The target is a DUF2591 domain-containing protein from an unclassified Pseudomonas, and the sequence shown may be just one domain of it. The binder, a nanobody, is modelled against a site where a helix ends and turns through a short loop into a strand, with a second helix alongside.

Target sequence: MGGLVEVPVCELTGAALDWAVAAVEGVSVALCPPAYGNGWRVRYELIHCQAKYSPSTEWHHVGPVIEQNRVALRPDSGAWAAGVETSGAPIEWRHASDPLVAICRTVVAHKHGPFIHIPQELI

Starting nanobody: QVQLVESGGGLVQAGGSLRLSCAASGITVSNSYLAWYRQDPGKQRALVARIGLSGSTIYDDSVKGRFTISRDNAKNTVHLQMNSLKPEDTAVYYCNAYDRSTKQQYWGQGTQVTVSS

Predicted complex (target, then binder):
Amino acid sequence: MGGLVEVPVCELTGAALDWAVAAVEGVSVALCPPAYGNGWRVRYELIHCQAKYSPSTEWHHVGPVIEQNRVALRPDSGAWAAGVETSGAPIEWRHASDPLVAICRTVVAHKHGPFIHIPQELI
Amino acid sequence: QVQLVESGGGLVQAGGSLRLSCAASGITVSNSYLAWYRQDPGKQRALVARIGLSGSTIYDDSVKGRFTISRDNAKNTVHLQMNSLKPEDTAVYYCNAYDRSTKQQYWGQGTQVTVSS
């Protein structure tokens, strides 16, 4: 029900990050309220499909994101760094302990900058 | 020197439409993340609509389906098409840009939108 709140991309995890990826990638999703021990969930908006959209935790969801954006991924000091090729400028690497989180953060930041607006229910 | 200049605000009856425009100089909108914010008296500015480099958009739920943000790279402008206006849409609207080259935010002066019932 609430509005959008601005969040640093470097702090995004979980459902908030999944929602942000959907927003910047044009994936049609809806929010599911907490139930059965779950918090807020991001799901595909198809009437006959109740599957979660979880690119920050599921490789098969992030695969299309990697391919579409040509994401570079590398180990970095015990964690992971991900980047998107930028014409005429050095890659701006985004970091996370989890490689999928790094990938998602770098795509969101590339497309919408270091801050993004997220439904307040997801923070 | 960076400038964002809004136009298109004014008084309109409920159900009507307005098109806000924001002309940018000193930055290139094709290299910027662009947004429209609104401000109600005594409150912080709140996002209305945002458009990214690839054209992907984020809208506040209250305006989805009624407002459309767009950019015109050739004219270096960003627009907000506001349809099916409601009295609740009355606010000062601000153009915002985050430029990837300078890594700074820029704001316009704001334009008043007033929707009468």

Residues are numbered sequentially along each chain, without an antibody numbering scheme. The site centres on target residues Ala109 to His117, flanked by Trp19, Ala23 and Val24, with Glu92 also within reach. All structures and outcomes here are computed, so each verdict reflects a predicted interface and no laboratory measurement. Every round starts from the best design so far, called the parent sequence.

## Round 1: position 52

Q: What does alanine in place of Gly52, in the binder's CDR2, do?

A: It brings a large predicted loss. Gly52 only brushes target Lys111 and His112, and the variant has no reliable pose. There may be no room for even a methyl group, or the loop may need glycine's backbone freedom.

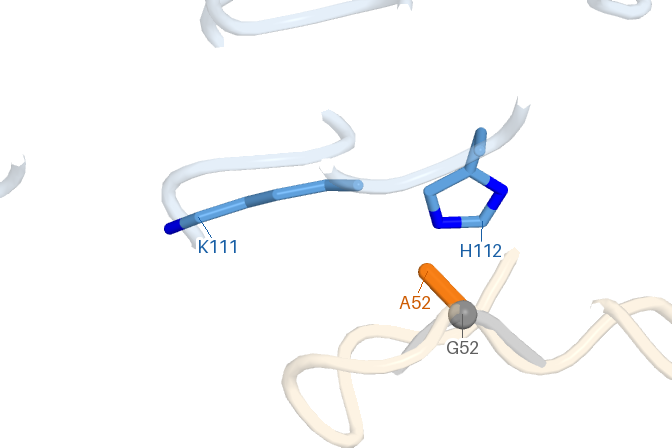
Alanine in place of Gly52, overlaid on the parent's pose near target Lys111 and His112, with old side chains gray, new ones orange and target residues blue. Only one of the repeated predictions is pictured each time, with dashes for its possible hydrogen bonds; the description keeps to bonds found in a majority of the models.

## Round 2: position 105

Q: How does glutamate in place of Gln105, in CDR3, fare?

A: It comes out far behind in the prediction. Gln105 has no lasting contact with the target, yet the variant cannot be placed with confidence. The contacts do not explain this.

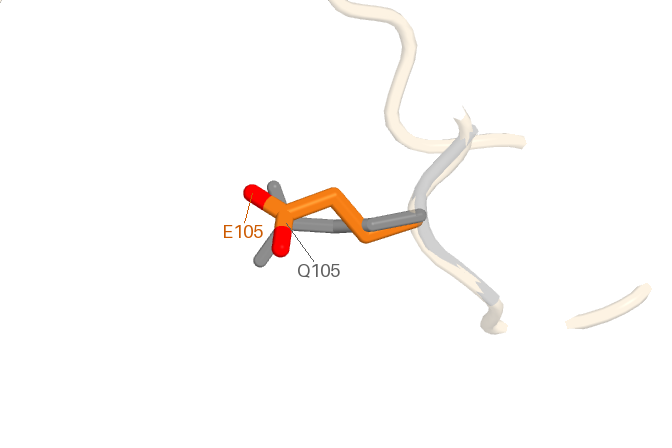
Glutamate in place of Gln105, overlaid on the parent's pose, with no target residue near enough to show.

## Round 3: positions 50 and 59

Q: What follows from tyrosine in place of Arg50 and tryptophan in place of Tyr59, both in CDR2?

A: A large predicted loss follows, with no dependable pose. Arg50 hydrogen-bonds to the backbone of target His112 and Phe115, and both bonds to and lies against the His112 side chain, while Tyr59 merely grazes target Leu4. Tyrosine lacks arginine's array of hydrogen-bond donors, making position 50 the likelier cause, though neither substitution is isolated.

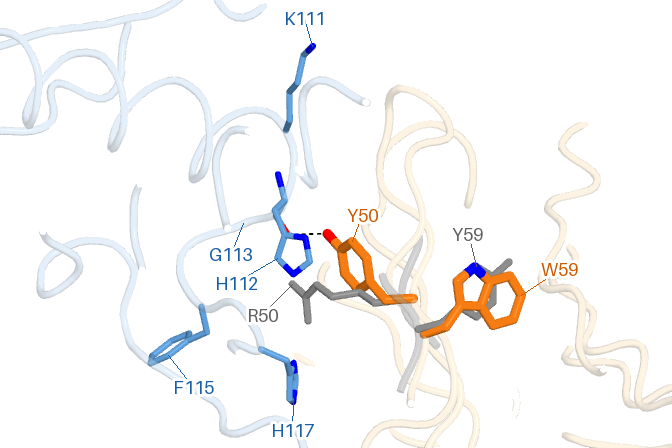
Tyrosine in place of Arg50 and tryptophan in place of Tyr59, with target Lys111, His112, Gly113, Phe115 and His117.

## Round 4: position 104

Q: What about arginine in place of Gln104, in CDR3?

A: The prediction puts it far behind. Gln104 makes no consistent target contact and the variant's placement is uncertain, so the contacts offer no reason.

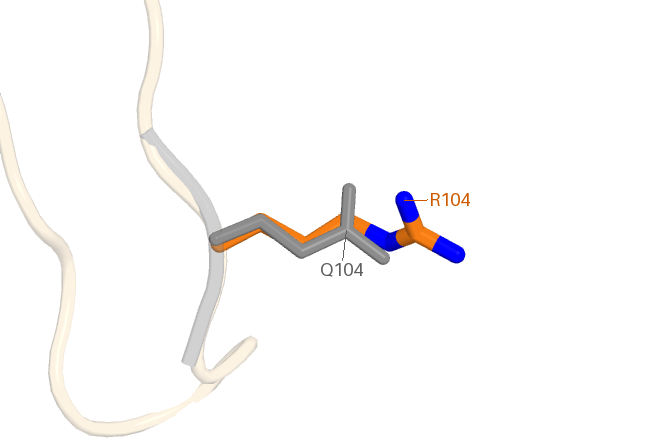
Arginine in place of Gln104, overlaid on the parent's pose, with no target residue close by.

## Round 5: position 33

Q: What is the effect of histidine in place of Tyr33, in CDR1?

A: The effect is a large predicted loss. Tyr33 hydrogen-bonds to the backbone of target Ala109 and His110 and rests against Lys111, His112 and Gly113, whereas the variant finds no convincing pose. Histidine is aromatic but shorter, and probably cannot reach the end of the helix as tyrosine's hydroxyl does.

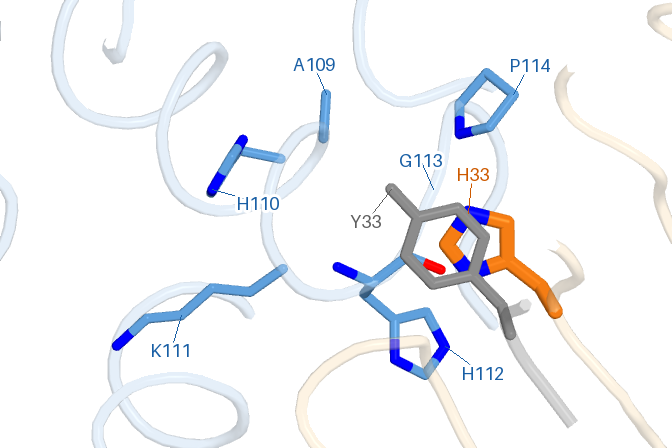
Histidine in place of Tyr33, with target residues Ala109 through Pro114.

## Round 6: positions 54 and 105

Q: How does glutamate in place of Ser54, in CDR2, fare together with glutamate in place of Gln105?

A: The pair comes out far ahead in the prediction and becomes the parent sequence. Ser54 simply rests against target Lys111, whereas Glu54 forms a salt bridge with it and a hydrogen bond to target His110. The binder's Arg50 also gains a hydrogen bond and packing with target His117.

Glu105 still has no lasting target contact, and alone it gave a large predicted loss in round 2. That comparison points to Glu54, whose longer, negative side chain complements the lysine. Both glutamates are carried forward.

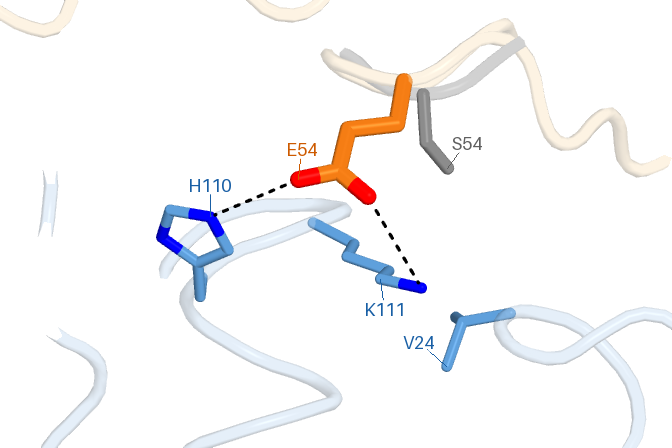
Glutamate in place of Ser54, with target Val24, His110 and Lys111.

## Round 7: positions 58 and 103

Q: What happens with arginine in place of Ile58, in CDR2, and glutamate in place of Lys103, in CDR3?

A: The design falls far behind in the prediction and has no reliable pose. Ile58 nestles against target Trp19, Ala23, His112 and Ile116, a largely nonpolar patch ill suited to a charge. Lys103 forms a salt bridge with target Glu92, which a glutamate would be expected to repel. Either change could be responsible.

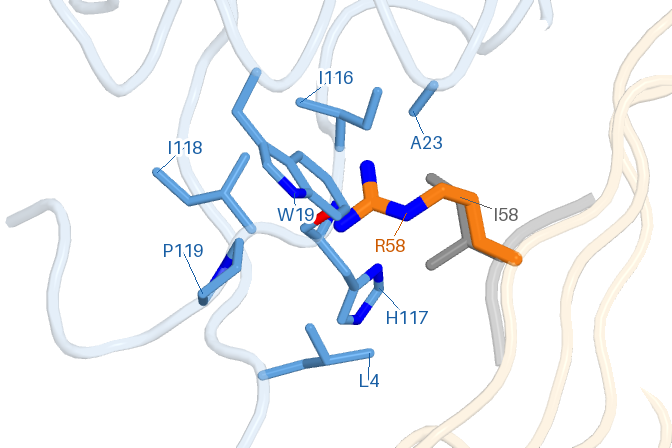
Arginine in place of Ile58, overlaid on the parent's pose, with target residues including Trp19, Ala23 and Ile116.

## Round 8: positions 52 and 53

Q: What do glutamate in place of Gly52 and tyrosine in place of Leu53 do to the design?

A: They produce a large predicted loss, leaving the pose unresolved. In the parent, Gly52 skims target Lys111 and His112, and Leu53 makes a backbone-to-backbone hydrogen bond with that lysine. So close an approach may exclude a side chain at 52, as round 1 suggests, but the tyrosine's share is unknown.

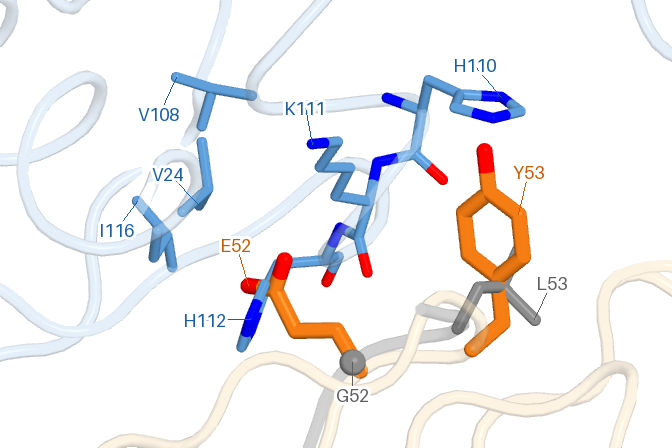
Glutamate in place of Gly52 and tyrosine in place of Leu53, overlaid on the parent's pose near target His110, Lys111 and His112.

## Round 9: positions 33 and 52

Q: How does the binder do with histidine in place of Tyr33 and aspartate in place of Gly52?

A: It comes out far behind in the prediction, with no trustworthy placement. The substitutions remove the tyrosine that lies along target His110 to Gly113 and add bulk beside target Lys111 and His112. Each position has already shown a predicted loss when changed alone, so both may contribute.

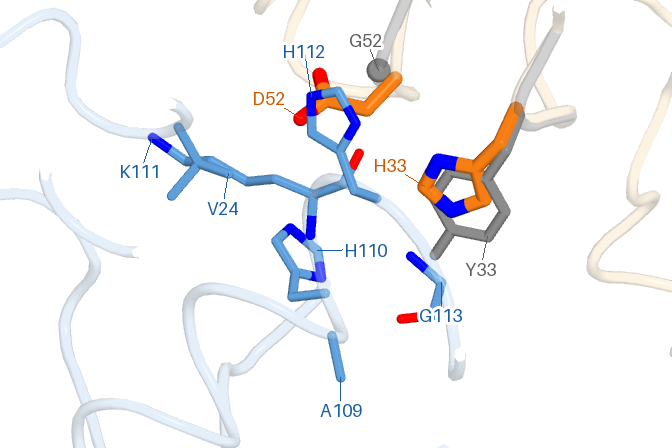
Histidine in place of Tyr33 and aspartate in place of Gly52, overlaid on the parent's pose near target Ala109 through Gly113.

## Round 10: position 54

Q: What comes of tyrosine in place of Glu54?

A: This is a large predicted loss. Glu54 bonds to target His110 and pairs with Lys111, while the tyrosine variant has no settled pose. Neutral serine and tyrosine both trail glutamate, which suggests that the negative charge matters.

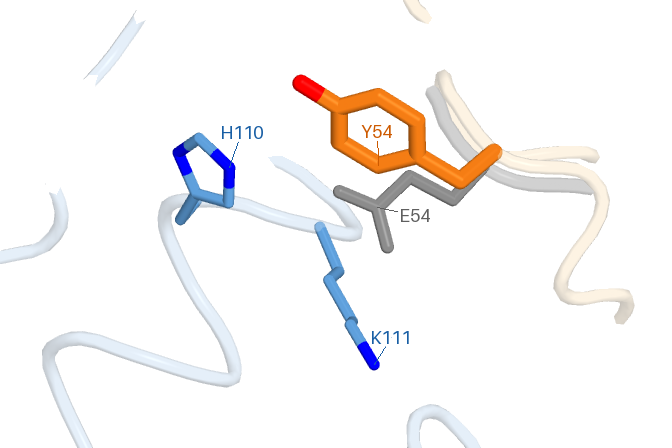
Tyrosine in place of Glu54, with target His110 and Lys111.

## Round 11: positions 33 and 50

Q: What results from serine in place of Tyr33 and histidine in place of Arg50?

A: A large predicted loss results, and the binder cannot be placed reliably. Between them, Tyr33 and Arg50 hydrogen-bond to the target backbone at Ala109, His110, His112 and Phe115, and Arg50 also engages target His117. Both replacements are probably too short to do the same, though their effects cannot be separated.

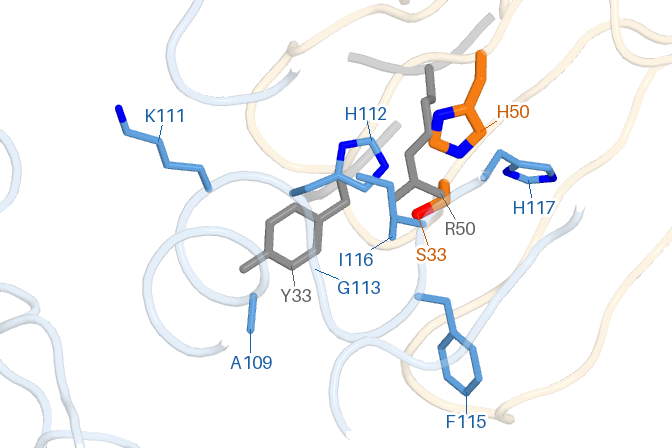
Serine in place of Tyr33 and histidine in place of Arg50, with target residues including Ala109, His112, Phe115 and His117.

## Round 12: position 56

Q: How does tryptophan in place of Ser56, in CDR2, compare?

A: It lands far behind in the prediction. Ser56 sits against target Val24 and hydrogen-bonds to target His112 through both backbone and side chain. The variant has no credible pose, plausibly because the large indole neither fits here nor replaces the hydroxyl's bond.

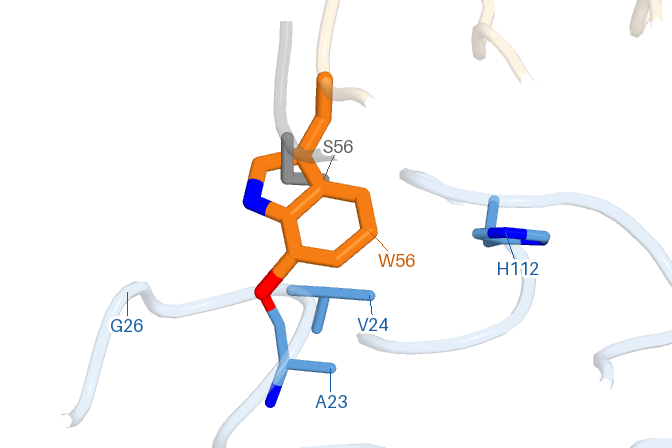
Tryptophan in place of Ser56, with target Ala23, Val24, Gly26 and His112.

## Round 13: positions 51 and 103

Q: What is the outcome of glutamine in place of Ile51, in CDR2, with tyrosine in place of Lys103?

A: The outcome is a large predicted loss. Tyr103 only grazes target Glu92, so the salt bridge is gone. Gln51 brushes target His112 just as isoleucine does, but the neighbouring Arg50 loses its bond to the target's Phe115 backbone and its hold on His117. Lost charge pairing and a disturbed CDR2 are both plausible causes.

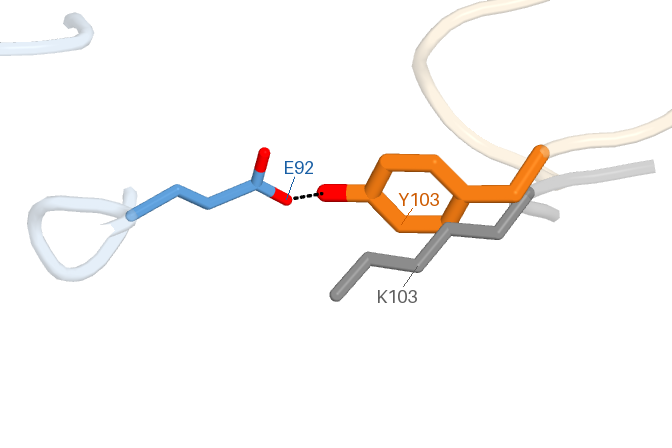
Tyrosine in place of Lys103, with target Glu92.

## Round 14: position 56

Q: What does asparagine in place of Ser56 do?

A: It comes out far behind in the prediction. Asn56 still lies against target Val24, adds a hydrogen bond to that residue's backbone, and keeps its own backbone bond to target His112. However, the side-chain bond to His112 disappears, and although the binder's Glu54 gains packing on target Lys111, Arg50 lets go of target His117. The new contacts apparently do not make up for those lost at the histidines.

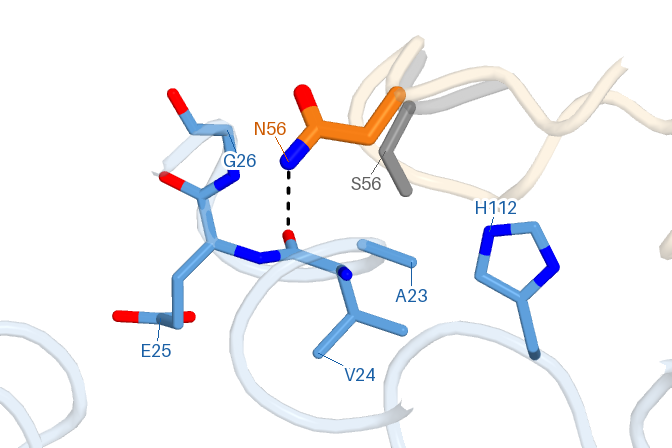
Asparagine in place of Ser56, with target Ala23 through Gly26 and His112.

## Round 15: position 56

Q: And isoleucine in place of Ser56?

A: It gives a large predicted loss, with no dependable pose. Isoleucine might seem suited to target Val24, but its side chain cannot hydrogen-bond to target His112. Tryptophan, asparagine and isoleucine are all larger than serine and lack its hydroxyl, so both size and bonding may matter.

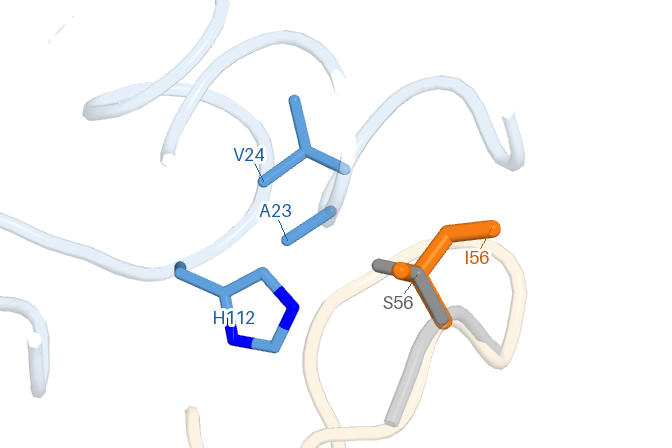
Isoleucine in place of Ser56, with target Ala23, Val24 and His112.

## Round 16: position 59

Q: How does valine in place of Tyr59 fare?

A: It yields a predicted gain and becomes the parent sequence. Valine, like tyrosine, makes only glancing contact with target Leu4, so direct contacts do not explain the result. The binder's Gly52 gains a backbone hydrogen bond to target His112, hinting that the smaller, strand-favoring valine helps CDR2 settle.

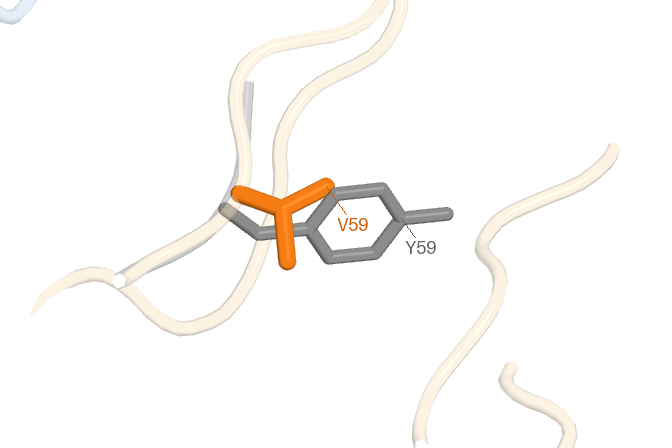
Valine in place of Tyr59, with no target residue near enough to show.

## Round 17: position 51

Q: What happens with arginine in place of Ile51?

A: The prediction shows a large loss. Both side chains only brush target His112, but the binder's Arg50 no longer lies against target His117. A like-charge approach between binder Glu105 and target Glu6 also disappears, without rescuing the design. Isoleucine here usually points into the nanobody's core, so a polar replacement may unsettle Arg50, which would also fit round 13.

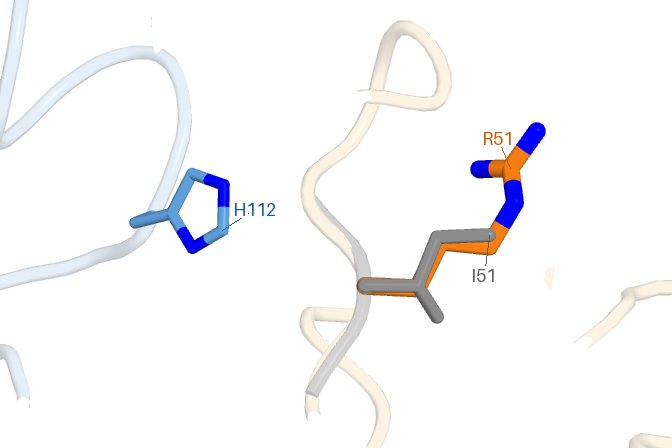
Arginine in place of Ile51, with target His112.

## The best design

The best design is the one from round 16, with glutamate in place of Ser54, valine in place of Tyr59 and glutamate in place of Gln105. It comes out far ahead of the start in the prediction, with a confidently modelled interface.

Final nanobody: QVQLVESGGGLVQAGGSLRLSCAASGITVSNSYLAWYRQDPGKQRALVARIGLEGSTIVDDSVKGRFTISRDNAKNTVHLQMNSLKPEDTAVYYCNAYDRSTKQEYWGQGTQVTVSS

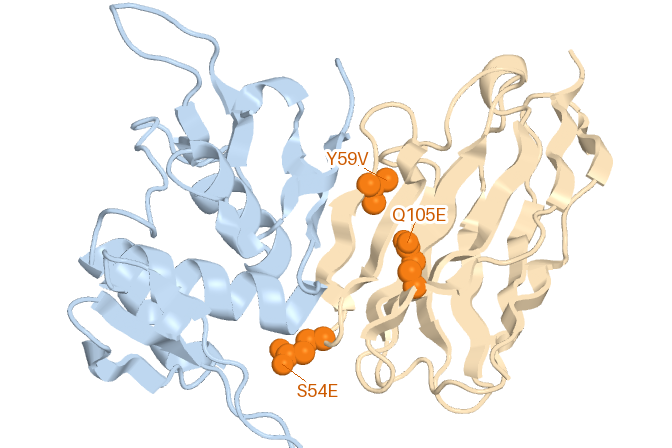
The final complex, with the target pale blue, the binder pale orange and the side chains that differ from the start as orange spheres.

## What this target wants

The predictions favor a binder that follows the target closely from Ala109 to His117. That means the reach of tyrosine at 33 and probably arginine at 50 for backbone hydrogen bonds, glycine at 52 for close approach, glutamate at 54 opposite target Lys111, and a small serine at 56 between target Val24 and His112. Behind these contacts, they favor isoleucine at 51 and valine over tyrosine at 59.

Nonpolar Ile58 against the patch around target Trp19 and positive Lys103 opposite target Glu92 also look worth keeping, though neither was changed alone. Binder Tyr37 and Leu47 at target His117, Tyr98 at target Pro114 and Arg100 at target Thr86 contribute modelled contacts but were never varied. Glu105 sits near the like-charged target Glu6 and has no demonstrated benefit.

The predictions disfavor a side chain at 52, larger residues at 56, shorter ones at 33, polar ones at 51 and loss of the charge at 54. They also discourage treating positions without contacts as free to change, since single substitutions at 104 and 105 each brought a large predicted loss.